Mutations in a minibinder against a pyrroline-5-carboxylate reductase domain

A tryptophan in a loop near the target's C-terminus is the most distinctive residue of this site, which also takes in an exposed β-strand and a hydrophobic patch. The target is a pyrroline-5-carboxylate reductase catalytic N-terminal domain-containing protein from the Terrabacteria group, and the binder has 93 residues. All structures and outcomes here are computational predictions, untested by experiment.

Target sequence: MAVPYPALASLAKQYQAELAGKIVVDITNPLNFETWDELVVPADSSAAQQLQKLLPESKVLKAFNNNFAATLQSGKIGELPTTVLVAGDDEDAKAAFKSVLASSALRVLNASKLKRAREMEATGFLQMTLAASEQIGWDGGFGVVGANK

Starting binder: GRGPFFNSGISILDVDDDGNDILVAVFFDPFDDILDFVVFLQDDDGNVRIYRFEAPYIEDDDELREYLEPILRERFGDDYEEILDIIMLIVRR

Computed backbone of the complex, before any changes:
Amino acid sequence: MAVPYPALASLAKQYQAELAGKIVVDITNPLNFETWDELVVPADSSAAQQLQKLLPESKVLKAFNNNFAATLQSGKIGELPTTVLVAGDDEDAKAAFKSVLASSALRVLNASKLKRAREMEATGFLQMTLAASEQIGWDGGFGVVGANK
Amino acid sequence: GRGPFFNSGISILDVDDDGNDILVAVFFDPFDDILDFVVFLQDDDGNVRIYRFEAPYIEDDDELREYLEPILRERFGDDYEEILDIIMLIVRR
Repeated sequence: MAVPYPALASLAKQYQAELAGKIVVDITNPLNFETWDELVVPADSSAAQQLQKLLPESKVLKAFNNNFAATLQSGKIGELPTTVLVAGDDEDAKAAFKSVLASSALRVLNASKLKRAREMEATGFLQMTLAASEQIGWDGGFGVVGANK
Repeated sequence: GRGPFFNSGISILDVDDDGNDILVAVFFDPFDDILDFVVFLQDDDGNVRIYRFEAPYIEDDDELREYLEPILRERFGDDYEEILDIIMLIVRR
């Protein structure tokens, strides 16, 4: 399967009205999956920022792109709790996202404004690189040490 | 094992008063043509339950919906239709 990022843009254009006012969470890693060697967004932007431009009436958050699916279910990366970072420009939307996950084993940390998605997408790519080279498993990843929750 | 589950598309957080909050994340494994779903469902007490299940990637939207409906109905009861609608919005091309 090719790049989910172009499919995301097409989806956004088709459903702008249905998504107006909604909280939309971009979970993509905009990696070129044919080469596994680059992100397919401008270096000074991110998939999440481009999605927000396509959905101006939606509250776009970046989250889950750094979390392999197994770690979301288990709530663990080795001995560490799974940390979900959330970036976005709407503080109420981030609070609602955190509230939905509050009783889970997942630790949610506010990663500030949506432009932090650039760093999150790069981190997700690096984590996938480690897994694809078999240096970590798909139940692994980066954890946050020293977080308060 | 085969390969990674890749994060795909978007998730929708429905925070309106239509019922419990629902968040769906869809991961795609292009090597096995498998969709891996992680559904976060907030119950009436405010607790979140996390469900994970797989389905084959089915390119035809009507066929995928028909495949998922009985699975979601059995697992999620009265919430199944909203979850199905969110999934179809996420995976549709």

At the outset, the binder's N-terminal loop reaches that tryptophan, Trp138, and its first strand pairs with the target backbone at Ile23, Val25 and Ile27. Its sheet covers the hydrophobic patch, and its C-terminal end meets target Tyr15. Mutations always refer to the binder. Each variant is built on and compared with the reference, the best design so far, initially the starting binder.

1. D16E, F27I and I50L together bring a large predicted setback. Binder Phe27 rests against target Ala69 and Leu72 in the reference, while the other two positions only graze the target. A smaller, branched isoleucine may cover that surface poorly, but the variant has no reliable placement in which to check this.

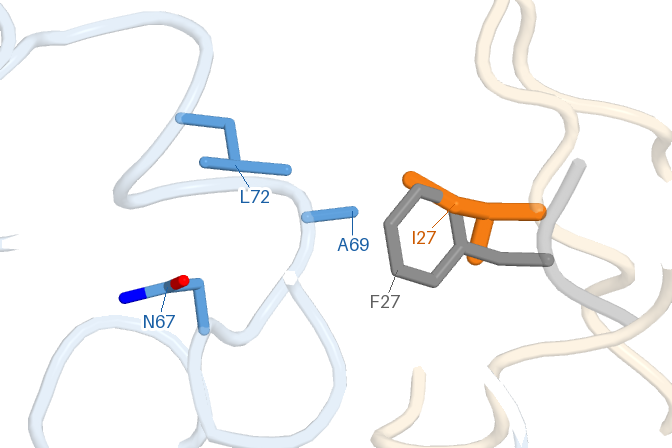
F27I near target Asn67, Ala69 and Leu72, with the old side chain gray, the new one orange and target residues blue, as in all close-ups. Here and below, any dashes link polar atoms that lie close in one sampled model; the text goes by what most predictions agree on, which may be fewer bonds.

2. With F6V, S11W and F27W, the binder is predicted to be looser than the reference. Binder Phe6 originally contacts target Phe33, Trp36 and Met128, and Ser11 pairs with target Val25 through its backbone. Valine offers less surface, and tryptophan could crowd the paired strands, though the new binding mode is too uncertain to confirm either effect.

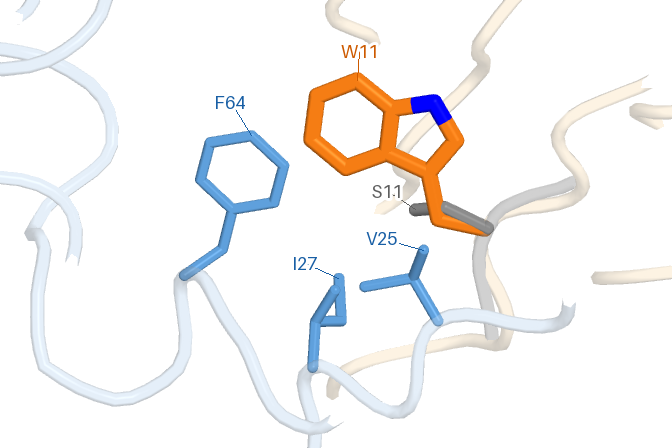
S11W near target Val25, Ile27 and Phe64.

3. If I10L, S11G and R92E are made, predicted binding is far better, and this variant becomes the reference. Binder Leu10 keeps the contact with target Val24, Gly11 the backbone bond to Val25, and Glu92 the contact with Tyr15. Binder Asn7 loses bonds to target Phe64 and Asn65, but Leu23 gains target Val100, and Phe27 gains target Ile27 and Phe64. Removing the serine side chain may let the sheet settle closer, although no mutation is tested alone.

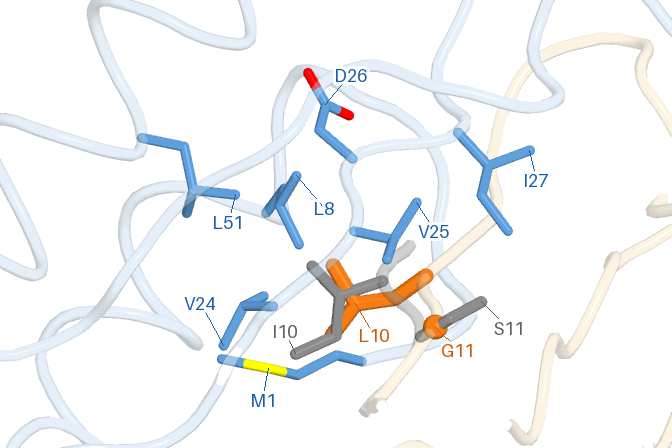
I10L and S11G near target Val24, Val25 and Ile27.

4. F6Y, N7K, L13M and I90V send predicted binding sharply downward. Binder Tyr6 trades the phenylalanine's contacts with target Trp36, Met128 and Trp138 for hydrogen bonds to Asn29 and Asn67. Binder Met13 keeps the leucine's partners, Lys7 stays by target Phe33, and Val90 reaches the target's N-terminus. Binder Ala25 and Phe27 both leave target Phe64, suggesting that the new polar bonds do not repay the lost hydrophobic burial.

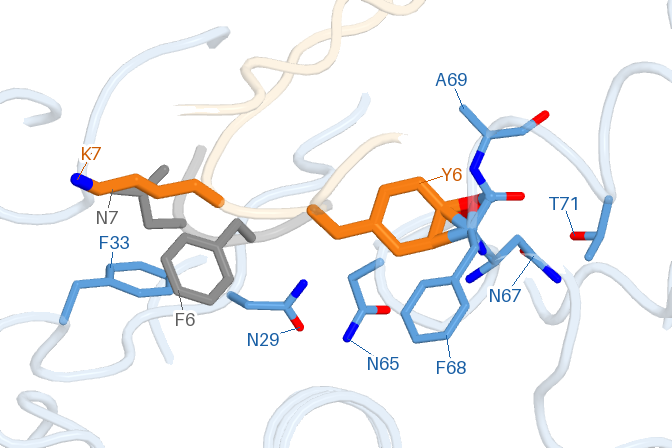
F6Y and N7K near target Asn29, Phe33 and Asn67.

5. The expected consequence of N7M, L23V and L89R is greatly weakened binding. No dependable complex emerges. In the reference, binder Leu23 meets target Phe64, Phe97 and Val100, which a shorter valine may struggle to reach. The variant also puts a charge where binder Leu89 lies against target Glu18, Leu19 and Lys22.

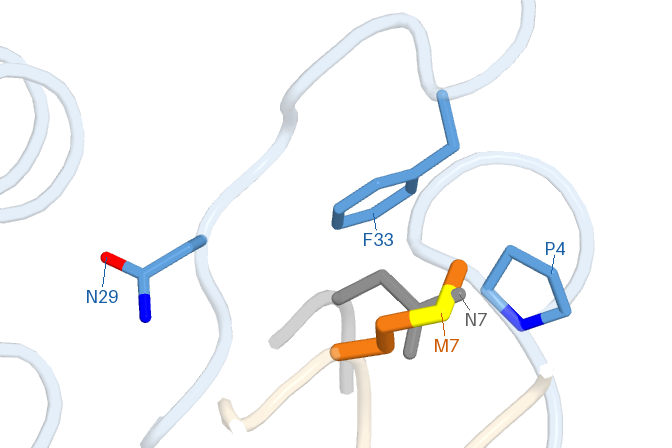
N7M near target Pro4, Asn29 and Phe33.

6. F6V, L89K and R93K weaken modelled binding. Binder Val6 touches target Phe33 in place of Trp36, Met128 and Trp138, and Lys93 loses the backbone hydrogen bond to target Gln14. Binder Lys89 forms a salt bridge with target Glu18 but leaves Leu19. An exposed ion pair may be poor compensation for the nonpolar contacts surrendered.

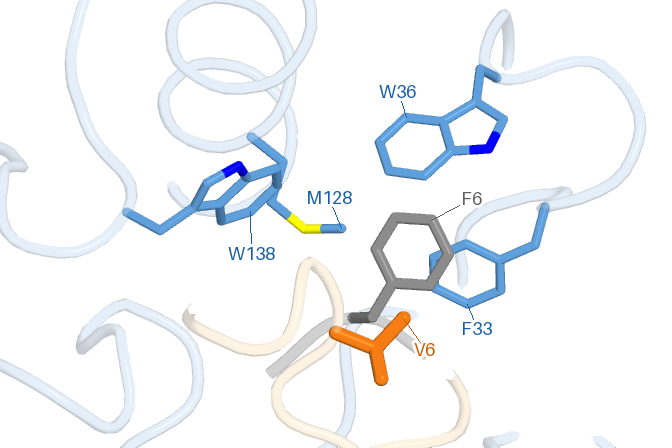
F6V near target Phe33, Trp36, Met128 and Trp138.

7. L13Q, V15L, D36E and I90Y amount to a severe predicted setback. Binder Leu13 bonds to the backbone of target Ile23 and nestles among Ile23, Ala96, Phe97 and Val100, whereas glutamine merely brushes Lys22 and Ile23. The other mutated positions remain peripheral, so a polar amide in this hydrophobic pocket is the likeliest cause.

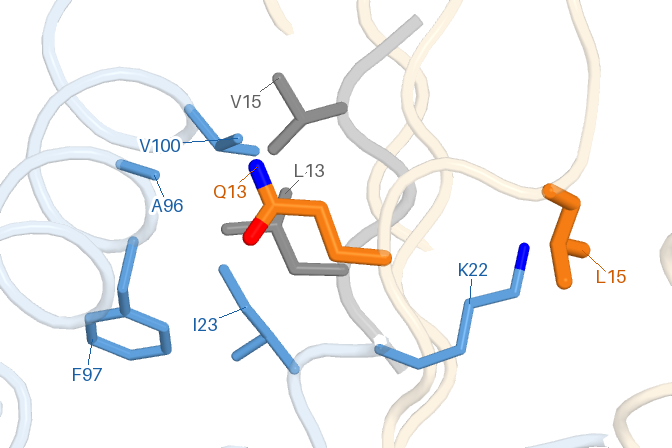
L13Q and V15L near target Lys22, Ile23, Ala96, Phe97 and Val100.

8. The variant carrying L10K, G11D and V38I is modelled as a much looser binder. It cannot be placed with confidence. Binder positions 10 and 11 previously met target Val24 and Val25, and charges there would probably be costly to strip of water when the strands pair.

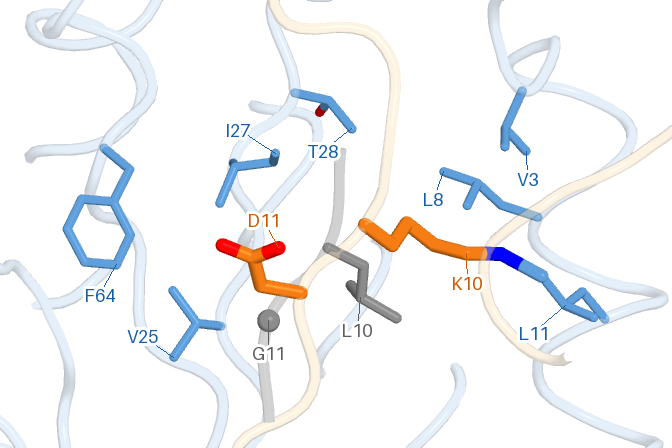
L10K and G11D near target Leu8, Val25, Ile27 and Phe64.

9. With R2K, F5Y and N7D, binding is likely to be poorer. Binder Lys2 loses the arginine's faint contact with target Trp138, Tyr5 shifts from the fringe of Asn29, Asn65 and Met128 to that of Phe33, and Asp7 stays against Phe33. These small differences do not clearly explain the result.

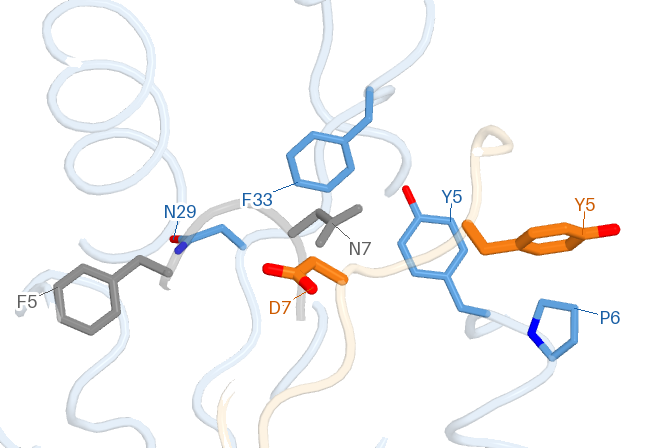
F5Y and N7D near target Asn29 and Phe33, with the old binder overlaid on the new pose.

10. For L23P, V26M, D36T and I90A, the predicted direction is steeply downward. Binder Pro23 gives up the leucine's contacts with target Phe64, Phe97 and Val100, the binder shifts, and Leu13 leaves target Ala96. The other mutated positions engage little before or after. Proline, lacking both leucine's reach and a backbone NH, plausibly disturbs the strand and empties the patch.

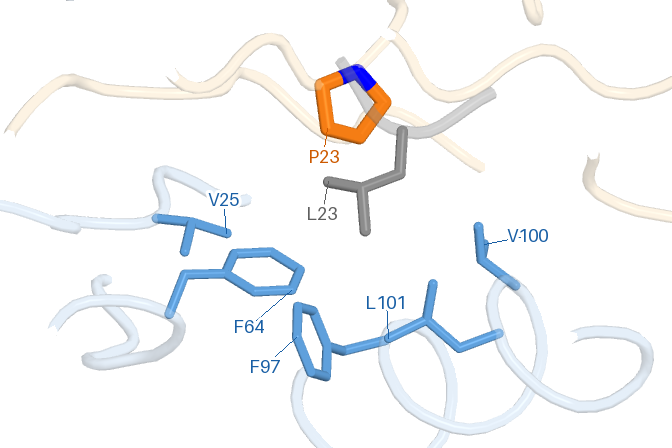
L23P near target Phe64, Phe97 and Val100.

11. N7L, L10I, I50L and E92R result in much weaker predicted binding. Binder Leu7 and Ile10 retain target Phe33 and Val24, Leu50 gains Gln73, and Arg92 adds a salt bridge to Glu18. Elsewhere, binder Ala25 loses target Phe64 and Phe27 loses Leu72. Positions 10 and 92 revert to their starting residues, but the accompanying mutations prevent assigning them the loss.

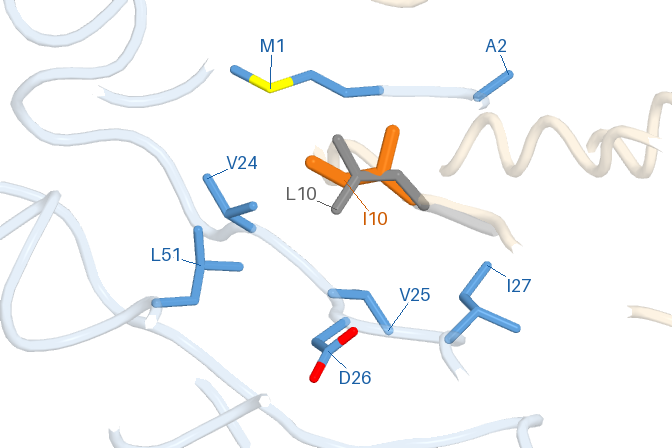
L10I near target Val24, Val25 and Ile27.

12. N7K, L35M and R52E reduce the computed binding strength. Binder Arg52 lies across target Ala69, Ala70 and Gln73, while the shorter glutamate only skims Gln73. Binder Lys7 adds a backbone bond to target Asn29, and Met35 stays out of contact. The arginine's long side chain may therefore be useful as packing surface.

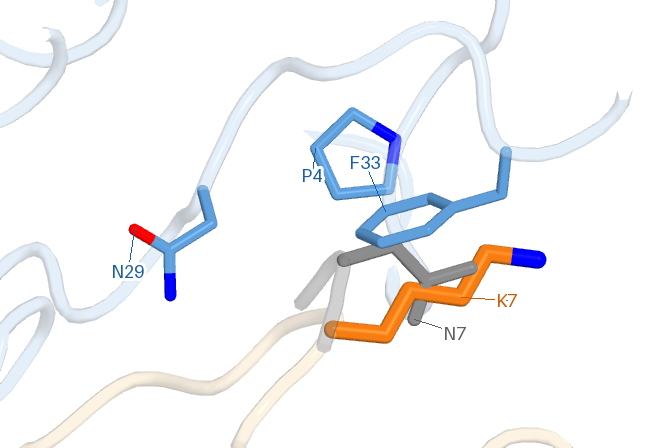
N7K near target Pro4, Asn29 and Phe33.

13. A25D, F28L and L89D give a major predicted setback. No trustworthy arrangement is found. Binder Ala25 faces target Phe64 in the reference, so aspartate would probably bury a charge, while Asp89 could repel target Glu18. Binder Phe28 has no stable target contact to lose.

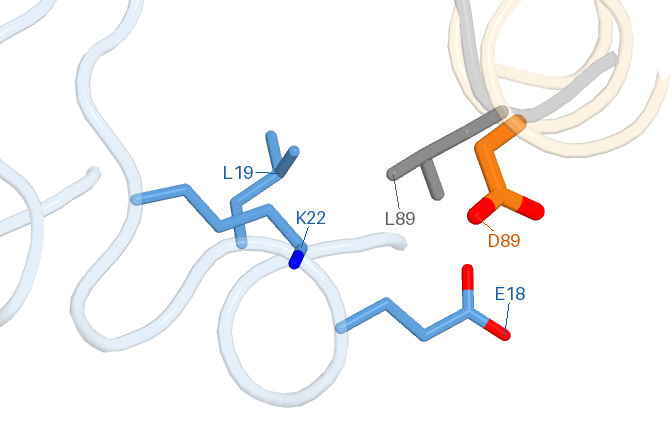
L89D near target Glu18, Leu19 and Lys22, with the variant overlaid on the earlier design's pose.

14. With G11L, V15L and R93Q, the predicted complex is far looser. Binder Leu11 presses its side chain against target Val25, and the glycine's backbone bond disappears. The binder moves: Gly9 unpairs from target Ile27, Leu13 leaves Ala96 and Val100, Leu15 has no lasting contact, and position 93 exchanges target Gln14 for Ala7. Bulk at position 11 appears to pry the strands apart.

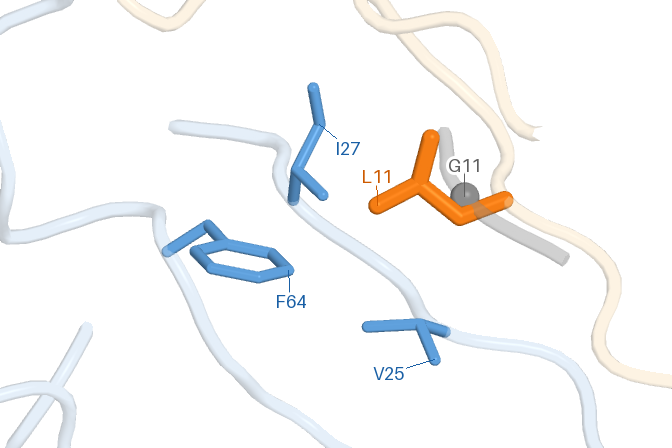
G11L near target Val25, Ile27 and Phe64.

15. If A25E, F27L and N47A are made, binding is expected to be far poorer. Binder Glu25 moves from target Phe64 to Ile27, and Leu27 loses the ring's contacts with target Ile27, Phe64 and Leu72. Position 47 stays marginal. Adding charge and removing an aromatic ring both seem ill suited to this nonpolar surface.

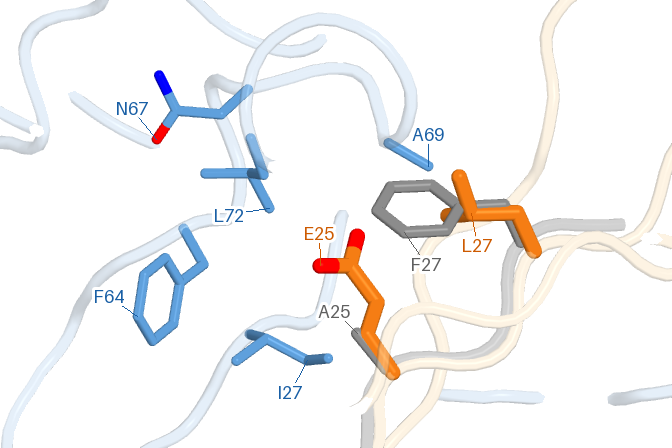
F27L and A25E near target Ile27, Phe64 and Leu72, with the old binder overlaid on the new pose.

16. I12L, I86D, L89I and R93N move predicted binding upward, making this the new reference. Binder Leu12 turns a glancing approach into packing with target Leu19 and Val24, while Ile89 moves from Glu18, Leu19 and Lys22 to Tyr15. Binder Asp86 makes no steady contact, and Asn93 loses the bond to target Gln14. Binder Gly9 also bonds to target Thr28, Asp14 pairs with Lys22, and Phe31 reaches Trp138. Better packing along the strand may contribute, but the credit cannot be divided.

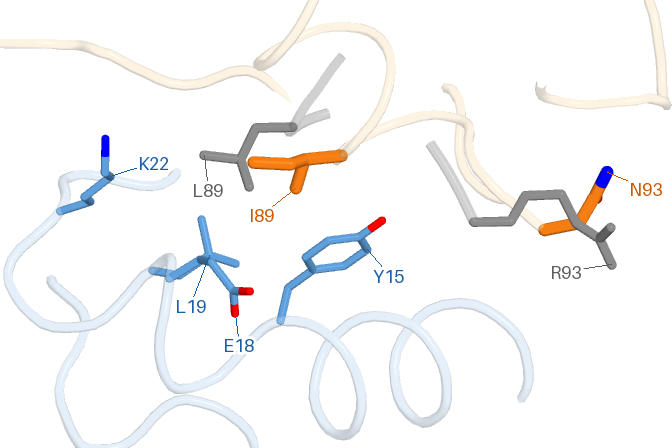
L89I and R93N near target Tyr15, Glu18, Leu19 and Lys22.

17. The predicted effect of F5W, Q42I, I90V and E92D is greatly weakened binding. Binder Trp5 gains target Pro6 and Phe33, Ile42 gains Val100, Asp92 keeps the bond to Tyr15, and Val90 remains marginal. Binder Leu12, however, loses target Leu19 and Val24. That loss may matter, but the contacts leave the size of the decline unexplained.

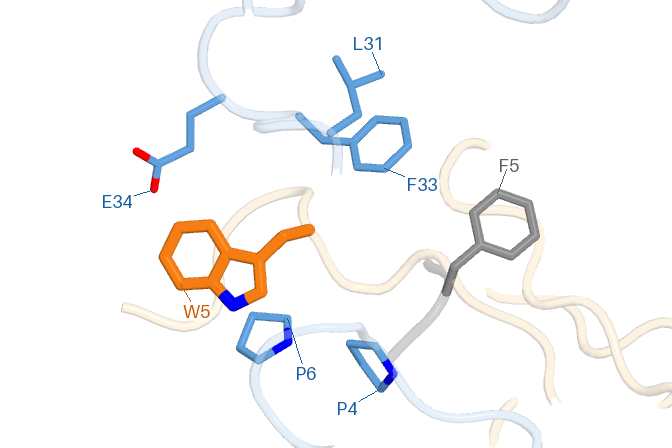
F5W near target Pro6, Leu31 and Phe33, with the old binder overlaid on the new pose.

18. N7T, F27W and Q42S strengthen predicted binding and are carried forward. Binder Thr7 settles against target Asn29, Pro30 and Leu31, where the asparagine only grazed Ala7 and Leu8, and Ser42 meets target Val100. Binder Trp27 retains only target Ile27 of its former partners, and Gly9 loses its backbone bonds, but Arg2 gains target Trp138 and Pro4 gains Asn67 and Phe68. A better-seated N-terminal loop may account for the gain. F27W also appears in the weaker variant 2, so its own contribution is unresolved.

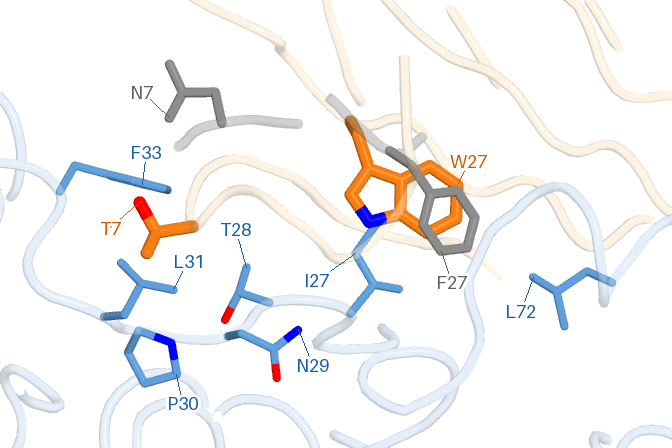
F27W and N7T near target Ile27, Asn29, Pro30 and Leu31.

Variant 18 is the best design overall, combining the mutations of variants 3, 16 and 18. It is predicted to bind far better than the starting binder, with a confidently modelled interface.

Final binder: GRGPFFTSGLGLLDVDDDGNDILVAVWFDPFDDILDFVVFLSDDDGNVRIYRFEAPYIEDDDELREYLEPILRERFGDDYEEILDDIMIIVEN

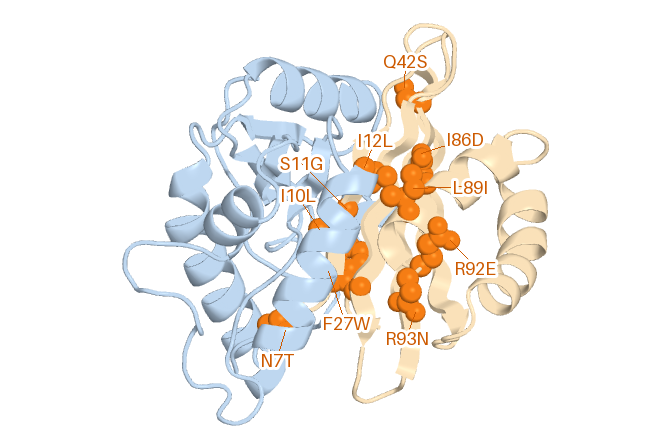
The final complex, with the target pale blue, the binder pale orange and side chains that differ from the start shown as orange spheres.

Although no mutation is tested alone, the predictions favor a binder that pairs with the target backbone at Ile23 and Val25 and covers the neighboring hydrophobic patch. They favor glycine at binder position 11 and leucines at 10 and 12, with Leu13 in the pocket of target Ile23, Ala96, Phe97 and Val100. Binder Leu23 and Phe40 cover target Phe64, while a small residue at 25 and an aromatic at 27 face target Ile27.

At the edges, the favored designs keep phenylalanines at binder positions 5 and 6 near target Phe33, Met128 and Trp138, a long Arg52 against target Ala69 and Gln73, and a nonpolar residue at 89; the best adds Thr7 against the target's Asn29 loop. Binder Glu92 ends near the like charge of target Glu18, so it need not be optimal. The predictions disfavor bulk at binder position 11, charge at 10, 11, 25 or 89, a polar residue at 13, valine or proline at 23, and new salt bridges gained at the expense of hydrophobic packing.